The starting design is a 91-residue minibinder that lays two helices against its target, a PhoU domain-containing protein.

Target sequence: MREKTVSDESIDGLVTLTERTVNLINQLSMPLVEVSLVIQKHMNQLMETLNQHLEATGETVPERVQNPWPLDKALVESNNSFALDKVMDIIDHQRMDILDTLIRVTLIEINATVIDAILALRQWEHLARSQLASATGPGQLFSPLSIPEDW

Starting design: MSEEEARELFEFAKEFLKFLLNHGFSIEKIVKIGSLLMLVFAKELGLEEYVEFLESFNGNITLEEFREGFKKYFGEYEEFLEFLDELEENQ

In silico complex, binder last:
Amino acid sequence: MREKTVSDESIDGLVTLTERTVNLINQLSMPLVEVSLVIQKHMNQLMETLNQHLEATGETVPERVQNPWPLDKALVESNNSFALDKVMDIIDHQRMDILDTLIRVTLIEINATVIDAILALRQWEHLARSQLASATGPGQLFSPLSIPEDW
Amino acid sequence: MSEEEARELFEFAKEFLKFLLNHGFSIEKIVKIGSLLMLVFAKELGLEEYVEFLESFNGNITLEEFREGFKKYFGEYEEFLEFLDELEENQ
């Protein structure tokens, strides 16, 4: 595993990943459930790679890398739903494949370290988990992921 | 309804609920979300009897009720039932 060095190239790459992911999710109006699974697929692959390295070297990593981030109980609020008269296409595997490919290709293009990739995806994972925790109806599960303006 | 469509939707549900389990959601929350997913899928597939079953619990279905209901209506989908057995072991 290549050690991370702080550089303008590394920071620019992570910004590129975020911008591309935000734009695609918004453009495709990707539902919360679909984004959750795509992010989880990538996280699982990255964590497998990291864990193999840690087992081989005996090293440890910060908790924020190793584990999903704690949810804020005080601020979990269900505030948005689409009308349930038309639920979007139940599952669009092509849409999920497009996001999956974008993330994989971008991570390779920016030469992200495993740790940087994990931390970047932990942000998305945390956003999705927060919205799932507040979901009380079926419309919320299939509503587009809500991305904060200052993301 | 297409048997392949139902299998695809149930596999999606299994994968999603497994994601919730791995992220420390309570069994109660996992079952609630699972019932919401199944309600949406049942409506899309036109499975009126299953829709009526799920709605009868008014959002308060237990794991056992969820498992027995799914088994009654879709007992041939063994992979999802096996997952529900795994959930029971984590209670």

On the binder's first helix, F12 and F16 cover a hydrophobic patch around target V33 and L37. Farther along, binder F19 meets target S36, L37, Q40 and L132, and binder H23 reaches a more polar area around target R129. On the second helix, K29 hydrogen bonds to the target backbone, while I33, L36, L37, V40 and F41 lie against a surface that includes target I90, P138, L141 and F142. All structures here are computed, and every change in binding reflects how a model rates the predicted interface, with nothing measured.

The first round changes the binder from E to N at position 8 and from K to P at position 29. The variant scores far below the starting design. Originally E8 hydrogen bonds to target H93, and K29 to the backbone of target A133 and A135. Asparagine has a shorter reach, and proline both removes the amine and tends to disrupt helices. Either could matter, but the model cannot place this variant reliably, and both mutations are dropped.

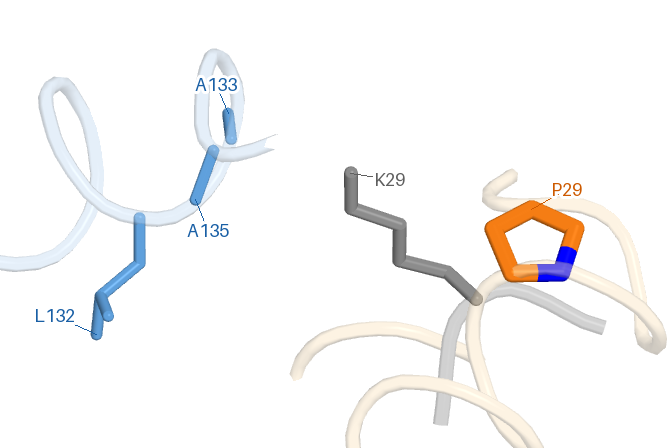
K to P at position 29 beside target L132, A133 and A135, with the old side chain in gray, the new one in orange and target residues in blue. Throughout, dashed lines are the polar contacts of just the one model drawn; a bond that most other predictions lack is treated as absent in the text.

Round two combines F to Y at position 12 with K to F at position 29, and predicted binding is much weaker. Binder F12 normally sits among target V33, L37, I91 and M96, where a hydroxyl may lack a partner. Phenylalanine at 29 cannot replace lysine's hydrogen bonds. No dependable pose emerges, and the two effects cannot be separated.

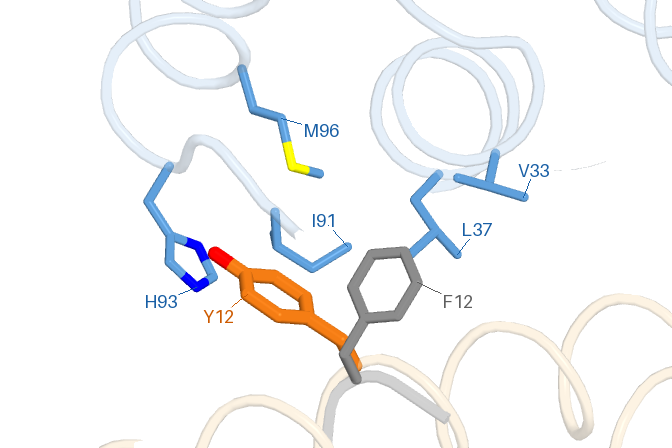
F to Y at position 12, with the variant laid onto the earlier design's pose, near target V33, L37, I91, H93 and M96.

Next come E to M at position 15 and H to L at position 23, which together are predicted to diminish binding sharply. Binder M15 touches target L37 just as the glutamate did. L23 still lies against target P68, E125 and R129, but loses Q40 and bonds to R129 only through its backbone. A hydrocarbon may suit these polar neighbors poorly, though M15 could share the blame.

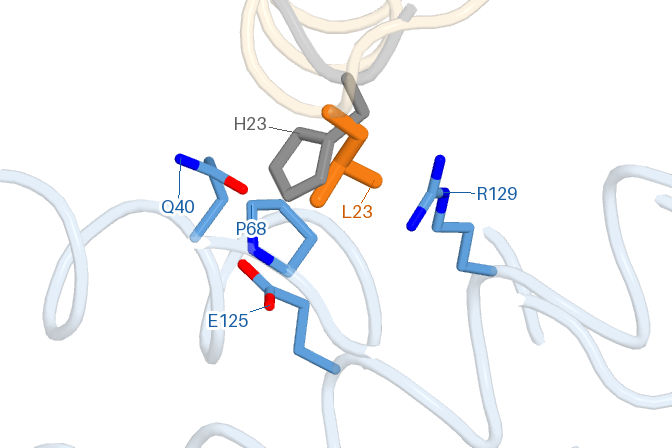
H to L at position 23 among target Q40, P68, E125 and R129.

With L to K at position 9 and H to Q at position 23, predicted binding is improved. Binder L9 only grazed target I91, and K9 has no consistent partner. Q23 gives up histidine's broad packing but hydrogen bonds to target R129 through both side chain and backbone; an amide oxygen is a natural acceptor for arginine. This round cannot divide the credit, and both mutations enter the best design so far.

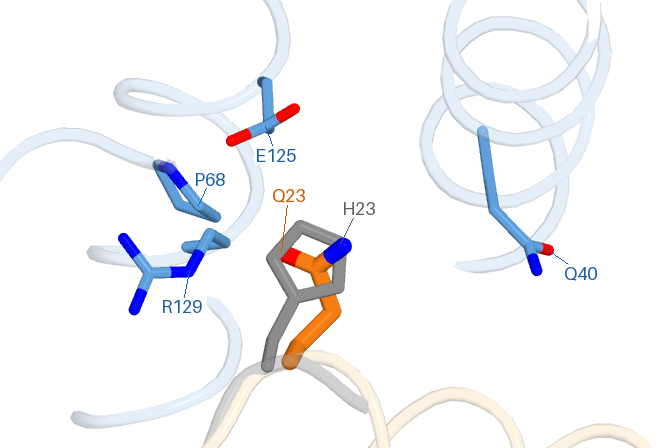
H to Q at position 23 with target Q40, P68, E125 and R129.

Round five, I to A at position 30, scores far below the best design so far. Neither side chain keeps contact with the target, yet binder F12 loses target V33, F16 loses L132, and K29 loses its bond to A135. The isoleucine may therefore support the binder's own fold, holding the interface helices in position.

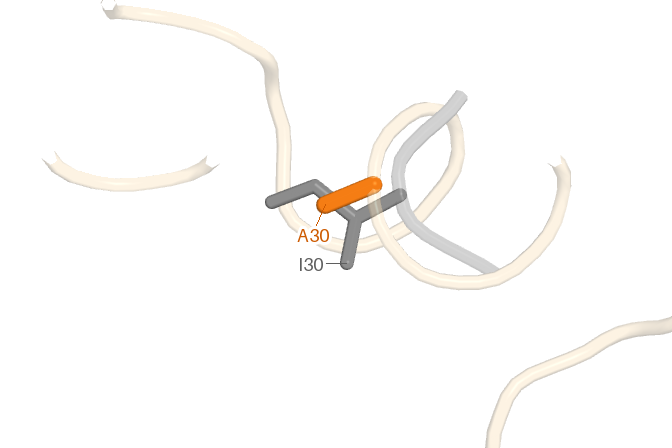
I to A at position 30, with no target residue close enough to be drawn.

Changing F to H at position 12 greatly reduces predicted binding. The phenyl ring rests on target V33, L37 and I91, whereas the histidine variant has no trustworthy placement. A smaller, more polar ring is probably a poor match for these aliphatic side chains.

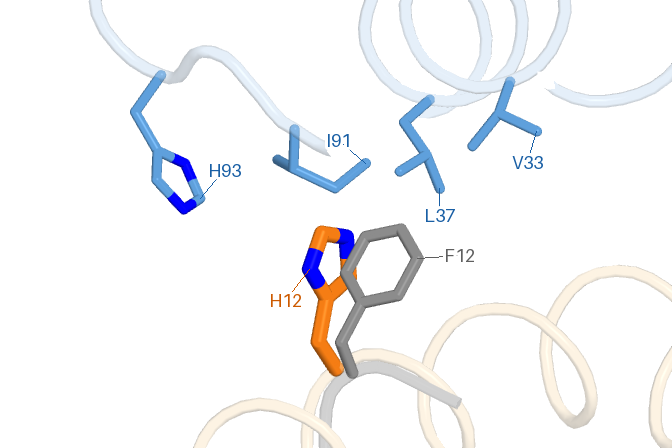
F to H at position 12, with the variant laid onto the earlier design's pose, beside target V33, L37, I91 and H93.

After F to Q at position 19, predicted binding is essentially unchanged. The ring lay against target S36 and Q40; glutamine hydrogen bonds to S36 and touches L37 and Q40. Meanwhile, binder Q23 and K29 each lose a hydrogen bond, so gains and losses may cancel. The mutation is not kept, but it suggests that this position does not need an aromatic ring.

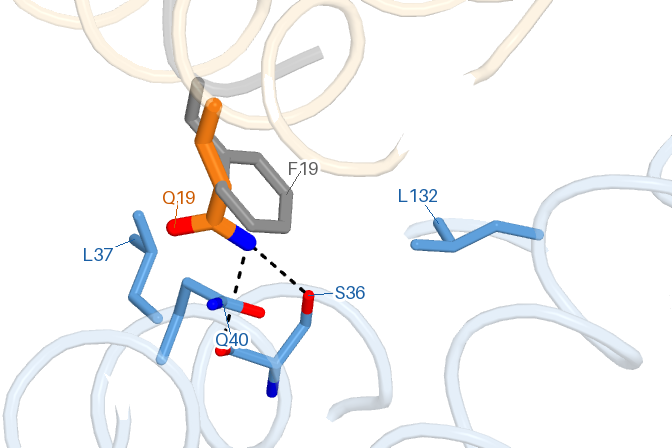
F to Q at position 19 next to target S36, L37, Q40 and L132.

Round eight tries K to E at position 29, and predicted binding is weaker. Lysine donates hydrogen bonds to the backbone of target A133 and A135, while glutamate only brushes A133. A carboxylate cannot donate to backbone carbonyls, which plausibly explains the loss and may also bear on the earlier proline and phenylalanine variants.

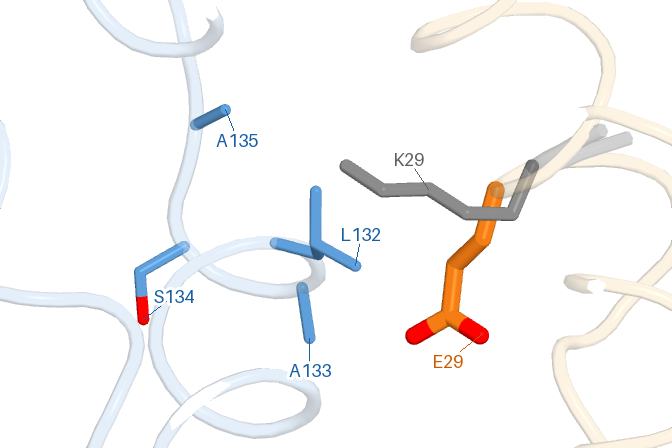
K to E at position 29 alongside target L132, A133, S134 and A135.

The mutation F to M at position 12 scores far below the best design so far. The model finds no convincing pose to replace the one with F12 on target V33, L37 and I91. Since methionine is also hydrophobic, the patch seems to need phenylalanine's flat, rigid shape as well as its nonpolar character.

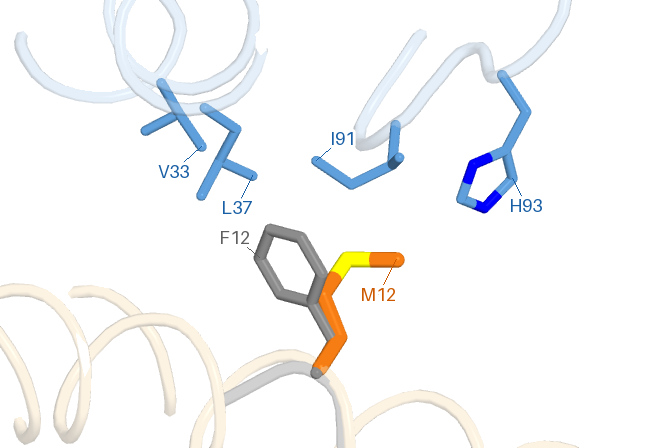
F to M at position 12, with the variant laid onto the earlier design's pose, facing target V33, L37, I91 and H93.

Round ten pairs K to S at position 32 with L to I at position 36. Predicted binding is substantially reduced. The faint contact of binder K32 with target A135 and T136 disappears. Binder L36 covered target T136, G137 and P138, but isoleucine meets P138 and L141 instead. The whole pose shifts, and binder V40 and F41 both leave target I90. Isoleucine's branch near the backbone may alter the fit, although neither mutation is tested alone.

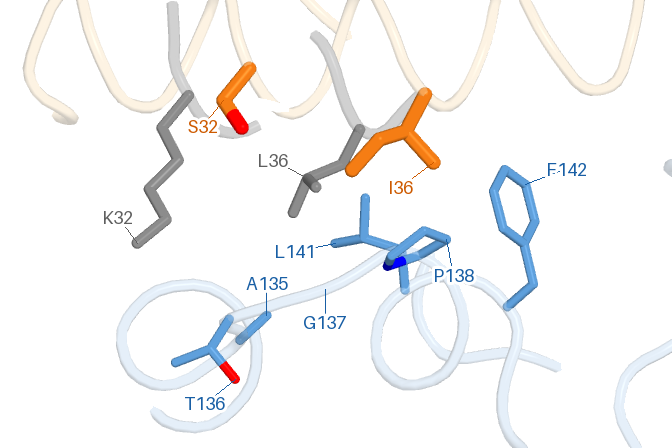
L to I at position 36 and K to S at position 32, with target A135, T136, G137, P138, L141 and F142.

On its own, L to Y at position 36 is predicted to boost binding. Tyrosine retains leucine's contacts with target T136, G137 and P138, extends to L141, and hydrogen bonds to the T136 backbone. A ring with a polar tip appears well suited to this loop and the start of the following helix. Although binder K29 loses some of its contacts, Y36 joins the best design so far.

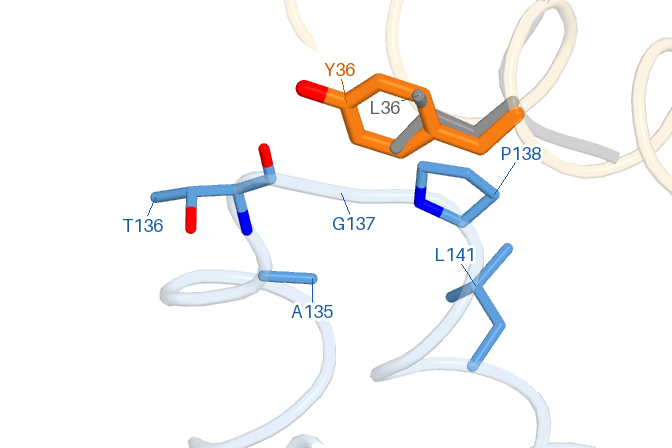
L to Y at position 36 against target A135, T136, G137, P138 and L141.

Round twelve makes the change F to Y at position 41, which scores below that design. Phenylalanine touches target I90 and I91; tyrosine keeps only I90. Here the hydroxyl forms no hydrogen bond with the target and may simply push the ring away from a hydrophobic neighbor.

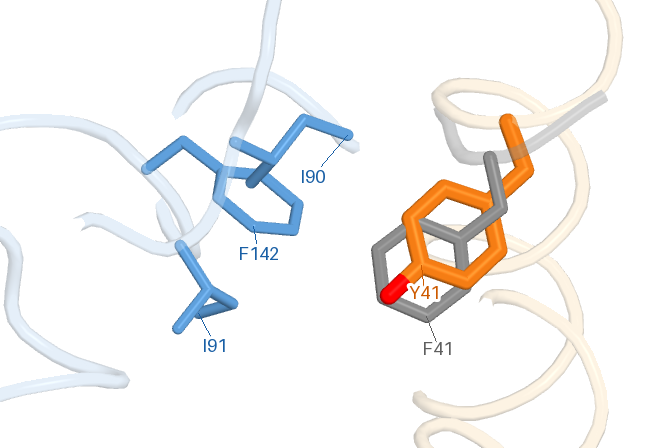
F to Y at position 41 near target I90, I91 and F142.

With V to L at position 40, predicted binding is far weaker. Valine nestles among target V87, I90, P138 and F142. Leucine keeps the latter two but trades V87 and I90 for L84, suggesting that the longer side chain does not fit the same space.

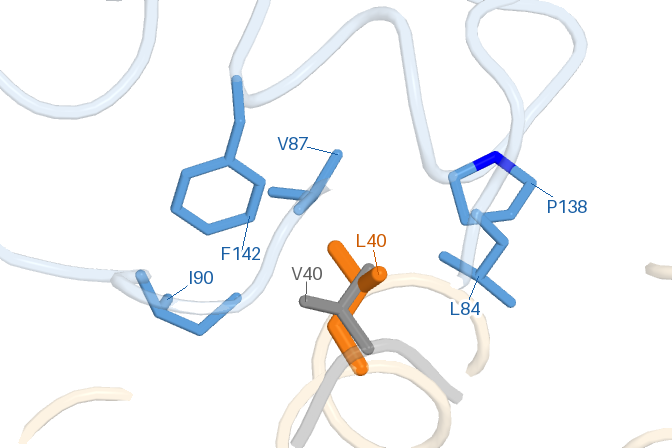
V to L at position 40 among target L84, V87, I90, P138 and F142.

Round fourteen, Q to H at position 23, restores the original residue and is predicted to diminish binding. Both side chains hydrogen bond to target Q40 and R129. Histidine also packs more widely, reaching P68 and E125, but the bond from the binder's backbone to R129 is lost. That loss may matter, though the contacts alone do not settle the cause. This single mutation does support a real contribution from glutamine in round four.

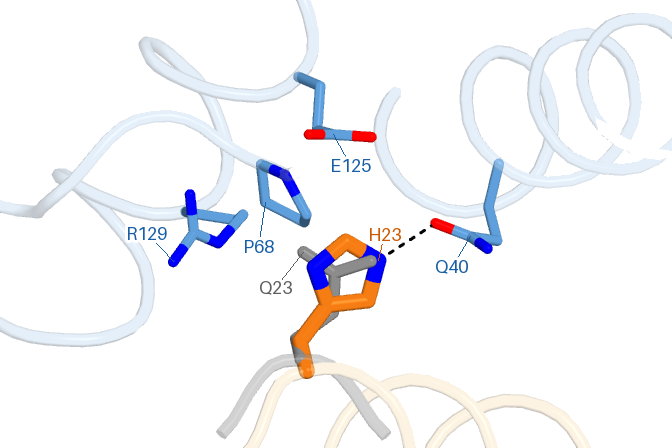
Q to H at position 23 beside target Q40, P68, E125 and R129.

Changing F to S at position 19 gives a variant that scores above the best design so far, and it is kept. The ring contacted target S36, Q40 and L132, while serine touches only Q40. Binder F12 regains target M96, and binder Q23 packs against Q40 while losing its side-chain hydrogen bonds. The contacts offer no clear explanation. With glutamine neutral here and serine favorable, a small side chain may let the helix settle more comfortably.

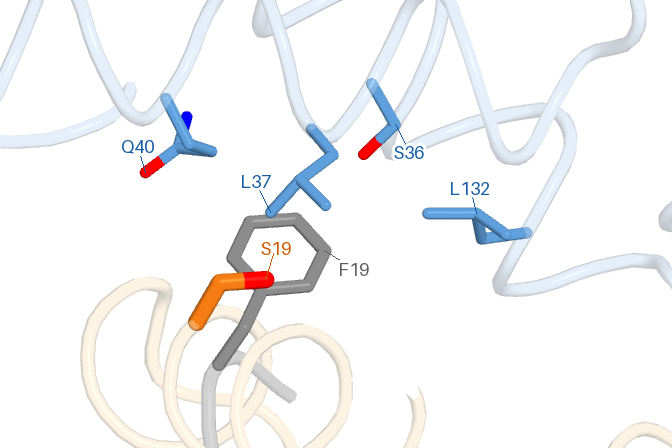
F to S at position 19 with target S36, L37, Q40 and L132.

This variant is the best overall, carrying K9, S19, Q23 and Y36. It scores far above the starting design, and its interface is predicted with confidence.

Final design: MSEEEAREKFEFAKEFLKSLLNQGFSIEKIVKIGSYLMLVFAKELGLEEYVEFLESFNGNITLEEFREGFKKYFGEYEEFLEFLDELEENQ

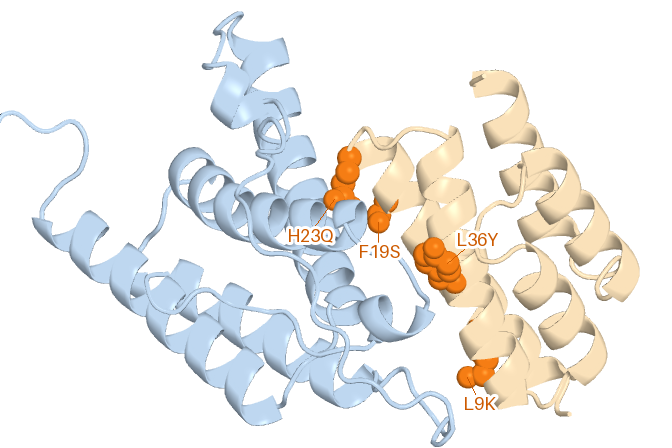
The whole final complex, with the target in pale blue, the binder in pale orange and side chains that differ from the start as orange spheres.

Against this target, the predictions favor closely fitted hydrophobic contacts bordered by polar ones. Binder position 12 needs phenylalanine on the target V33, L37 and I91 patch, flanked by the untested F16. On the second helix, the preferred residues are tyrosine at 36 by target T136 through L141, compact valine at 40 by P138 and F142, and phenylalanine at 41 by I91. At the edges, the model favors small serine at 19, glutamine at 23 facing target R129, and lysine at 29 donating to the target backbone. It disfavors histidine or methionine at 12, an acid at 29, extra length at 40 and a hydroxyl at 41. Trimming I30 is also best avoided, since predicted binding can depend on a residue that has no steady contact with the target.